The target is a HEAT repeat domain-containing protein from Actinomycetes.

Target sequence: MELIFSLMRMPGVGRAAEPDEVLRHFGDSDGKALGVRLLRQSFESRERREVEAAVVVCFSFGISDDHIEPLLRLFYEDWHVKHEDVVTLLGRLKTNLAVDALYLATEWVPDYLDYDESRALATKAIWGLGEIAGPEAEQALTRALDSDCEIVREGAQAQLERRRRK

Starting binder sequence: MKEKEIKKIKKILDEVMDDKDYEKNIKKYANKIAELMKKFGDPDLVMHEINDLMGGKDWPKDLLKKAKELYKKLKKQ

Modelled complex:
Amino acid sequence: MELIFSLMRMPGVGRAAEPDEVLRHFGDSDGKALGVRLLRQSFESRERREVEAAVVVCFSFGISDDHIEPLLRLFYEDWHVKHEDVVTLLGRLKTNLAVDALYLATEWVPDYLDYDESRALATKAIWGLGEIAGPEAEQALTRALDSDCEIVREGAQAQLERRRRK
Amino acid sequence: MKEKEIKKIKKILDEVMDDKDYEKNIKKYANKIAELMKKFGDPDLVMHEINDLMGGKDWPKDLLKKAKELYKKLKKQ
């Protein structure tokens, strides 16, 4: 797991590890497949650090429809602290299978995110809904117009307007 | 977002990543991002693109929050 975290680069810290080095270590020739495997392993182990590593791999090597199911499973779990990244990854997939989860993320505030008055989880979920084509995401955004949270209402309105300009 | 616009965002992020004194220079980078927000007319799109480029990393949150605050001041001018 430590090698995976070396893929991350902090300002002024120099170069991150090369993706090929990570693949050689795990004996995997496909970084997307590695991400799927690590997401599934993290769900089974219920270790926060394994979810963190899986997410780093997913952002580093990319994702595909194979990632939908394991990302959705992790989204509904409350023992890890990577919901913003899971929502971001689900948004990248642009799948109607994520609409219910993304809508819940506009309402749900995990305990570890209680401090976040800017509601970054909800705003990322709203952006994800905005990028999913079709009536289900449209309906979810419309429901969000009635949210008790002004940030959610304003974000949903902006996304509905962006969708209509497309 | 247009490729040209994404390149401008990436150039700023490259400067950030190479800066050993990033913590002292956060306001400088926030100003650069706020000017892009004004130029593109869509601060939330710029924030979305930066979050996408820096996915899985927590360090940009303070930078982007400050950039949006600076954008609001620039917009009032």

All structures and changes in binding described here were computed, not measured.

## Trial 1: L45A/G55P

The binder's L45, in helix 3, lay against target W127, while its loop residue G55 grazed target F59. For the L45A/G55P variant, the predicted strength of binding grew, and both mutations were kept. A45 only brushed W127, but P55 rested on F59. Proline probably offered the aromatic ring a nonpolar surface and stiffened the loop, although its contribution was not isolated.

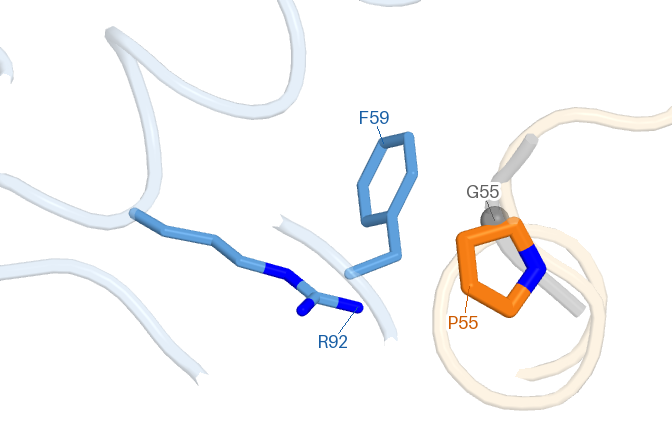
G55P beside target F59 and R92, with the old side chain gray, the new one orange and target residues blue. Only one of the repeated predictions is pictured each time, with dashes for its possible hydrogen bonds; the description keeps to bonds found in a majority of the models.

## Trial 2: H48D/K61H

H48, in helix 3, lay against target W127 and hydrogen-bonded to it. K61, in helix 4, formed salt bridges with target E84 and D116 and a hydrogen bond with target Y115. In silico, the H48D/K61H variant's affinity fell far below that of the best design so far. No reliable pose emerged. Aspartate likely suited the tryptophan poorly, while histidine, short and mostly neutral, could hardly replace lysine among acidic residues.

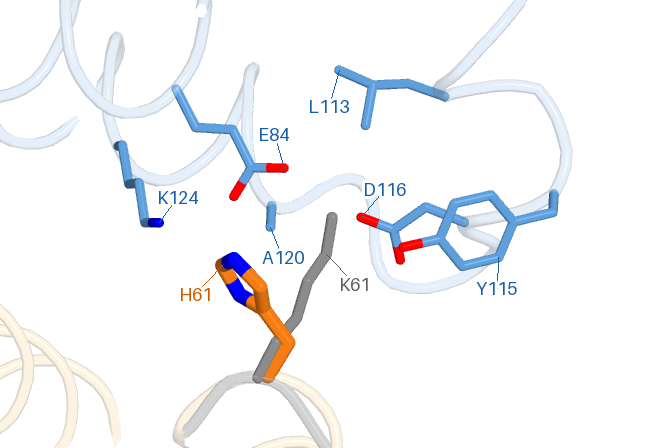
K61H overlaid on the earlier pose, near target E84, Y115 and D116.

## Trial 3: Y22Q/K61M

Y22, in helix 2, touched target P11, and K61 held its two salt bridges. Next to the best design so far, Y22Q/K61M was predicted to bind much worse. Its placement was uncertain. Losing an aromatic partner for proline, a positive charge, or both could explain the decline.

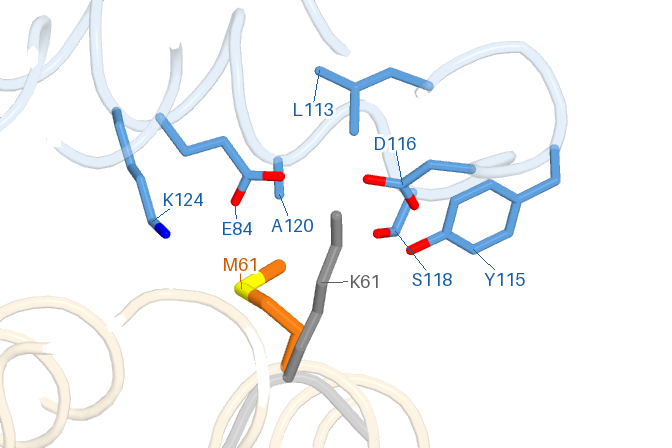
K61M overlaid on the earlier pose, near target E84, Y115 and D116.

## Trial 4: P55I/W59V

P55 rested on target F59, and the binder's W59, in helix 4, covered target M10 and P11. Adding P55I/W59V was expected to weaken binding. The variant had no dependable pose, but valine presumably covered less surface than tryptophan, and isoleucine lacked proline's backbone constraint.

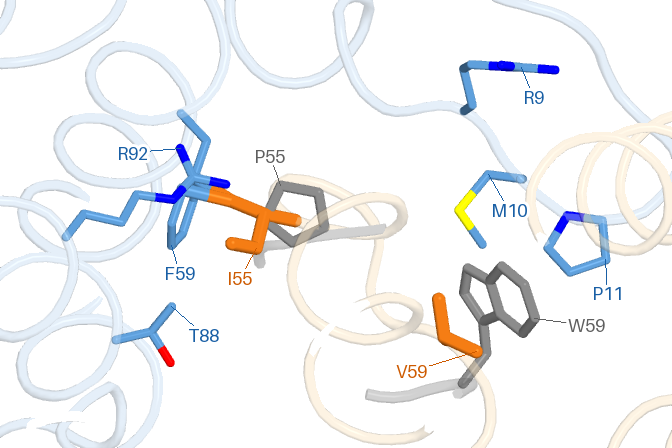
P55I/W59V near target M10, P11 and F59.

## Trial 5: M17F/H48M

M17, in helix 1, lay along target R9, M10 and P11 and made a backbone hydrogen bond with target G12. H48 engaged target W127. With M17F/H48M, modelled binding diminished. F17 gained backbone bonds to target V13 and G14 but lost P11. M48 touched target K124 and W127 without the hydrogen bond, and K61 lost its bridge to target D116. The added backbone bonds apparently did not compensate.

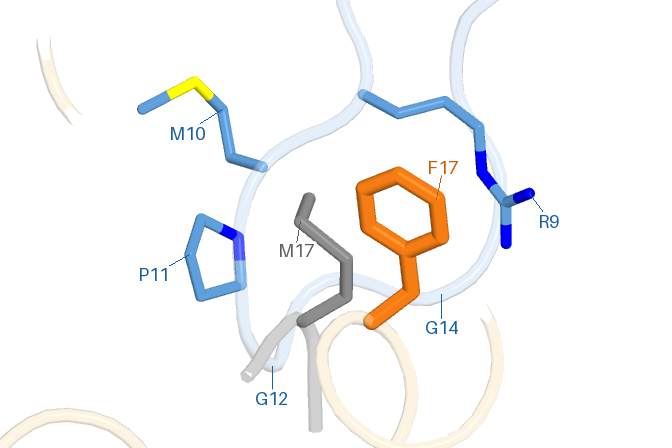
M17F beside target R9, M10, P11 and G12.

## Trial 6: H48D/P55Y

H48 and P55 each met an aromatic target residue, W127 and F59 respectively. The H48D/P55Y variant showed a large predicted loss of affinity. As in the earlier trial with D48, no trustworthy pose was found. Charge beside W127 was again a suspect, though tyrosine might also have disturbed the loop.

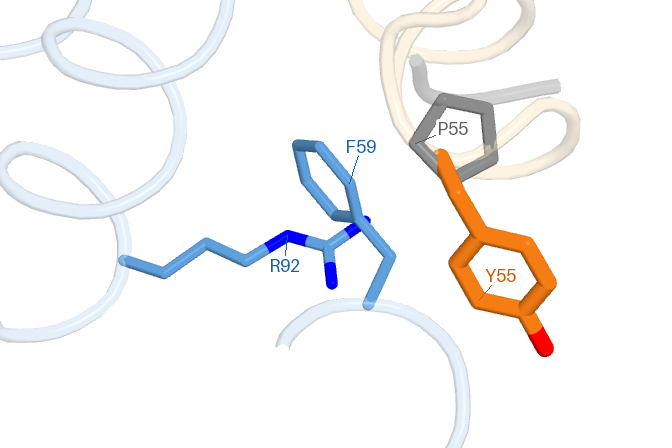
P55Y overlaid on the earlier pose, near target F59 and R92.

## Trial 7: K20S/D42A

Both positions lay in binder loops, where K20 skimmed target G12 and D42 formed a salt bridge with target R162. For K20S/D42A, the computed strength of binding shrank. S20 still skimmed G12, whereas A42 made no lasting contact, making the lost charge pair the likelier cause.

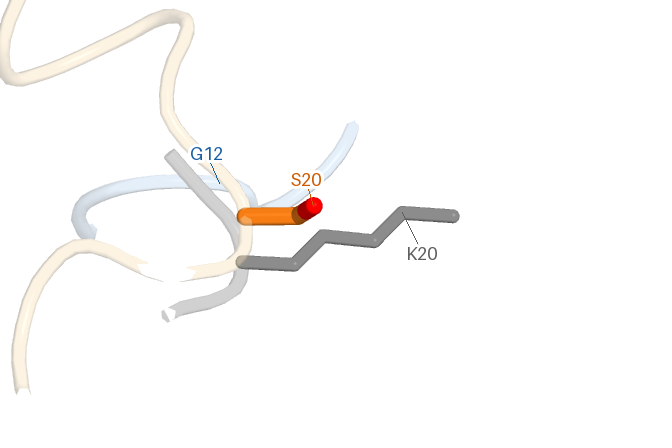
K20S near target G12.

## Trial 8: K57V/E69P/K72R

The loop residue K57 lay against target M8 and M10, while E69 and K72, in helix 4, had no consistent partners. In silico, the K57V/E69P/K72R variant's affinity improved greatly, and it became the best design so far.

V57 kept both methionine contacts, and neither P69 nor R72 steadily touched the target. Elsewhere, M54 met target R9, W59 hydrogen-bonded to that residue's backbone, and K65 paired with target D116. Valine plausibly suited the nonpolar methionines better than lysine, but the helix 4 mutations might have helped indirectly.

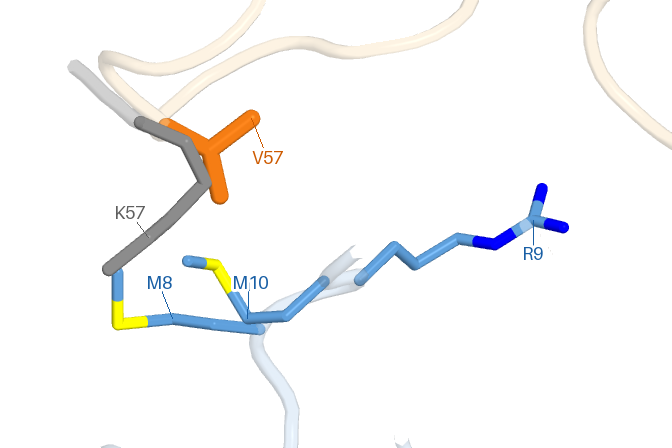
K57V beside target M8, R9 and M10.

## Trial 9: M17F/H48M/K61Y

M17 lined target R9 through G12, and H48 engaged target W127. K61 bonded to target E84, Y115 and D116 and touched target A120. Against the best design so far, M17F/H48M/K61Y was predicted to bind far worse. F17 again lost P11, M48 lost the hydrogen bond, and Y61 retained only A120. Nonpolar contact seemed a poor substitute for the polar bonds at 48 and 61.

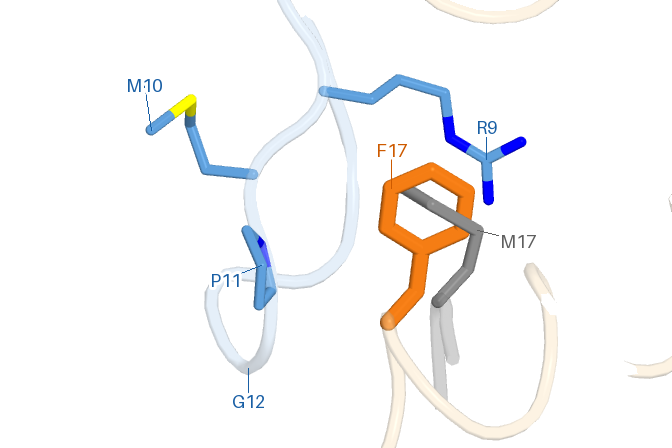
M17F beside target R9, M10, P11 and G12.

## Trial 10: V16M/W59I

V16, in helix 1, touched target P11. W59 covered target M10 and P11 and bonded to the backbone of target R9. Introducing V16M/W59I was expected to make binding much weaker. M16 scarcely reached P11, I59 kept only P11, and M54 and V57 lost target R9 and M8, respectively. New salt bridges from D14 and D18 to R9 did not offset this. Tryptophan's broad ring and hydrogen-bond donor had probably anchored the region.

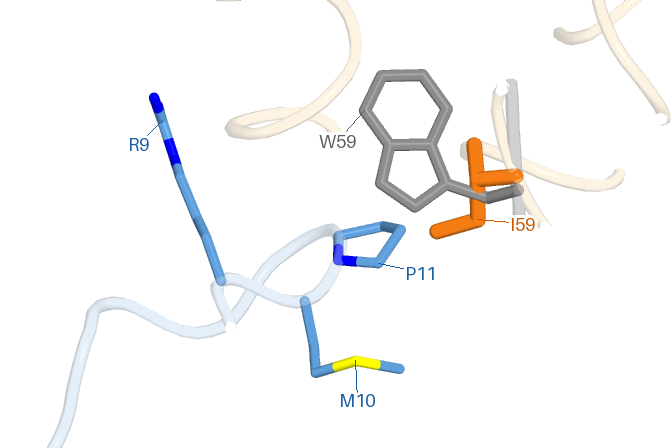
W59I beside target R9, M10 and P11.

## Trial 11: H48L/K61Q

H48 was hydrogen-bonded to target W127, and K61 to target Y115 alongside its salt bridges. With H48L/K61Q, predicted binding was reduced. L48 touched W127 without bonding, and Q61 exchanged lysine's partners for a hydrogen bond to target K124. The binder's D42 and K65 also lost their salt bridges. Neutral glutamine likely served this acidic patch less well.

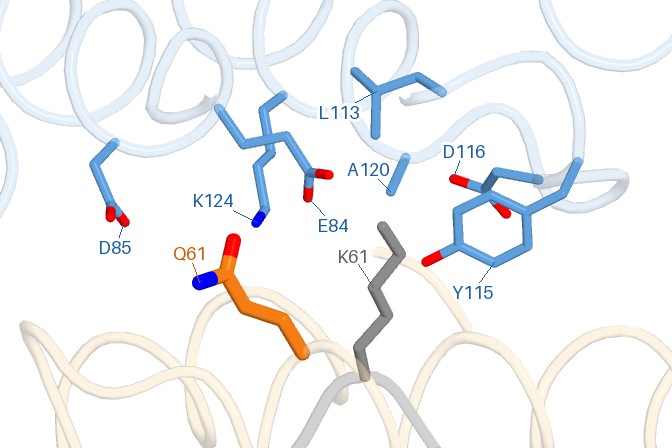
K61Q among target E84, Y115, D116 and K124.

## Trial 12: V16I/M54Y

V16 rested on target P11, and the loop residue M54 on target R9. The V16I/M54Y variant showed a predicted gain in affinity and was carried forward. Both new residues kept the same partners, so the contacts did not explain the gain. Isoleucine might have fitted the proline more snugly, or tyrosine offered arginine a favorable aromatic face.

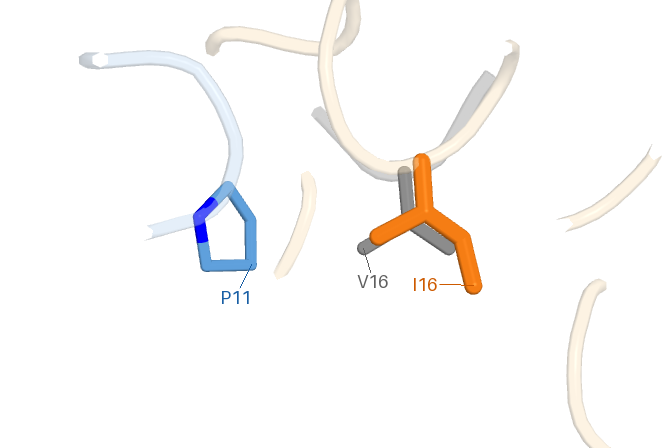
V16I beside target P11.

## Trial 13: Y22Q/D44N

Y22 lay against target P11, while D44, in helix 3, grazed target W127 and A158. For Y22Q/D44N, the modelled strength of binding dropped sharply. Q22 still touched P11, and N44 settled against target T123 and W127. However, I16 lost P11, and V57 lost target M8 and M10. Since both Y22Q variants fared poorly, the tyrosine might have supported the surrounding contacts.

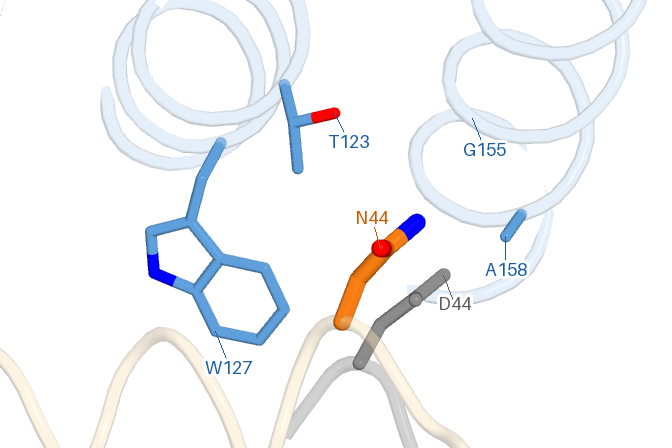
D44N near target T123, W127 and A158.

## Trial 14: Y54V/V57A

Y54 contacted target R9, and V57 target M8 and M10. In silico, the Y54V/V57A variant's affinity declined steeply relative to the best design so far. Both smaller residues only brushed their partners, and M17 lost target P11. Despite new backbone bonds and a salt bridge nearby, the loop apparently needed more bulk.

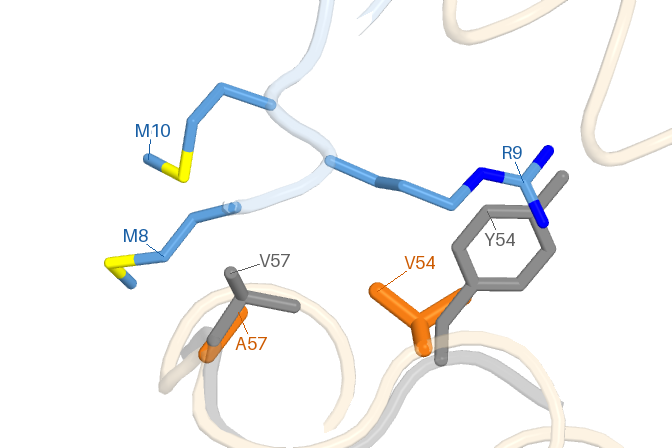
Y54V/V57A beside target M8, R9 and M10.

## Trial 15: D18E/P60V

D18, in helix 1, grazed target G12, and P60, in helix 4, had no stable target contact. Next to the best design so far, D18E/P60V was predicted to bind better, and both mutations were kept.

Neither new residue steadily touched the target, suggesting an indirect effect, perhaps through helix geometry. D44 and M47 gained contact with target T123, and D58 paired with target K82. Meanwhile, V57 lost target M10, and K61 lost its bridge to target E84.

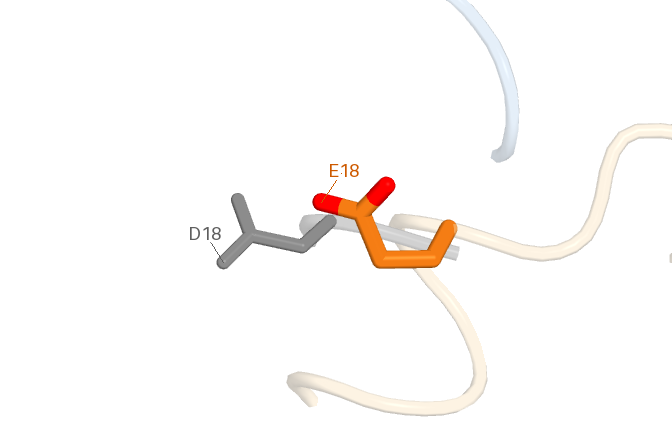
D18E, with no target residue close enough to be drawn.

## What the predictions favor

The best design overall carried V16I/D18E/L45A/M54Y/G55P/K57V/P60V/E69P/K72R. It had a confidently modelled interface and was predicted to bind far better than the starting binder.

Final sequence: MKEKEIKKIKKILDEIMEDKDYEKNIKKYANKIAELMKKFGDPDAVMHEINDLYPGVDWVKDLLKKAKPLYRKLKKQ

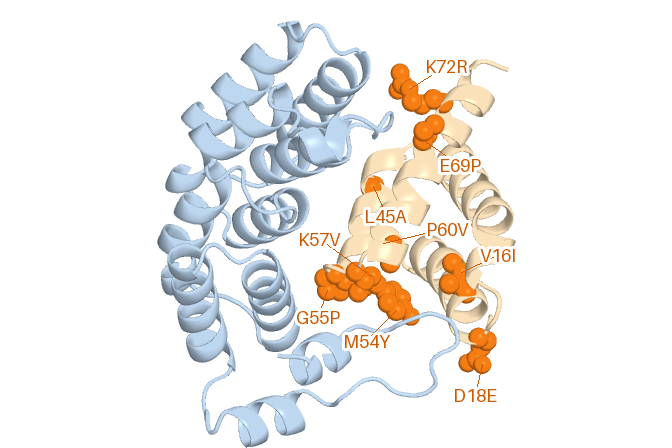
The final complex, with the target pale blue, the binder pale orange and the mutated side chains as orange spheres.

No mutation was tested alone, so preferences at single positions remained inferences. Around the target's M8 to G12 loop, the predictions favored nonpolar and aromatic cover: branched aliphatic residues at binder positions 16 and 57, methionine at 17, tyrosine at 22 and 54, and tryptophan at 59. Against target F59 they favored proline at 55. Against target W127 they favored histidine at 48, able both to pack and to hydrogen-bond, while alanine sufficed at 45.

The target's acidic patches were best met by positive side chains along helix 4. In the final model, K61 paired with target D85, despite the nearby like charge of target K82, and K65 with target E84. R72 now reached target E150 and E154, the latter shared with K75. Conversely, the binder's D52 and D58 paired with target R92 and K82.

The predictions argued against shrinking the side chains at 54, 57 and 59, replacing Y22 with glutamine, exchanging H48 for acidic or purely nonpolar residues, and removing the charge at 61 or, less certainly, 42.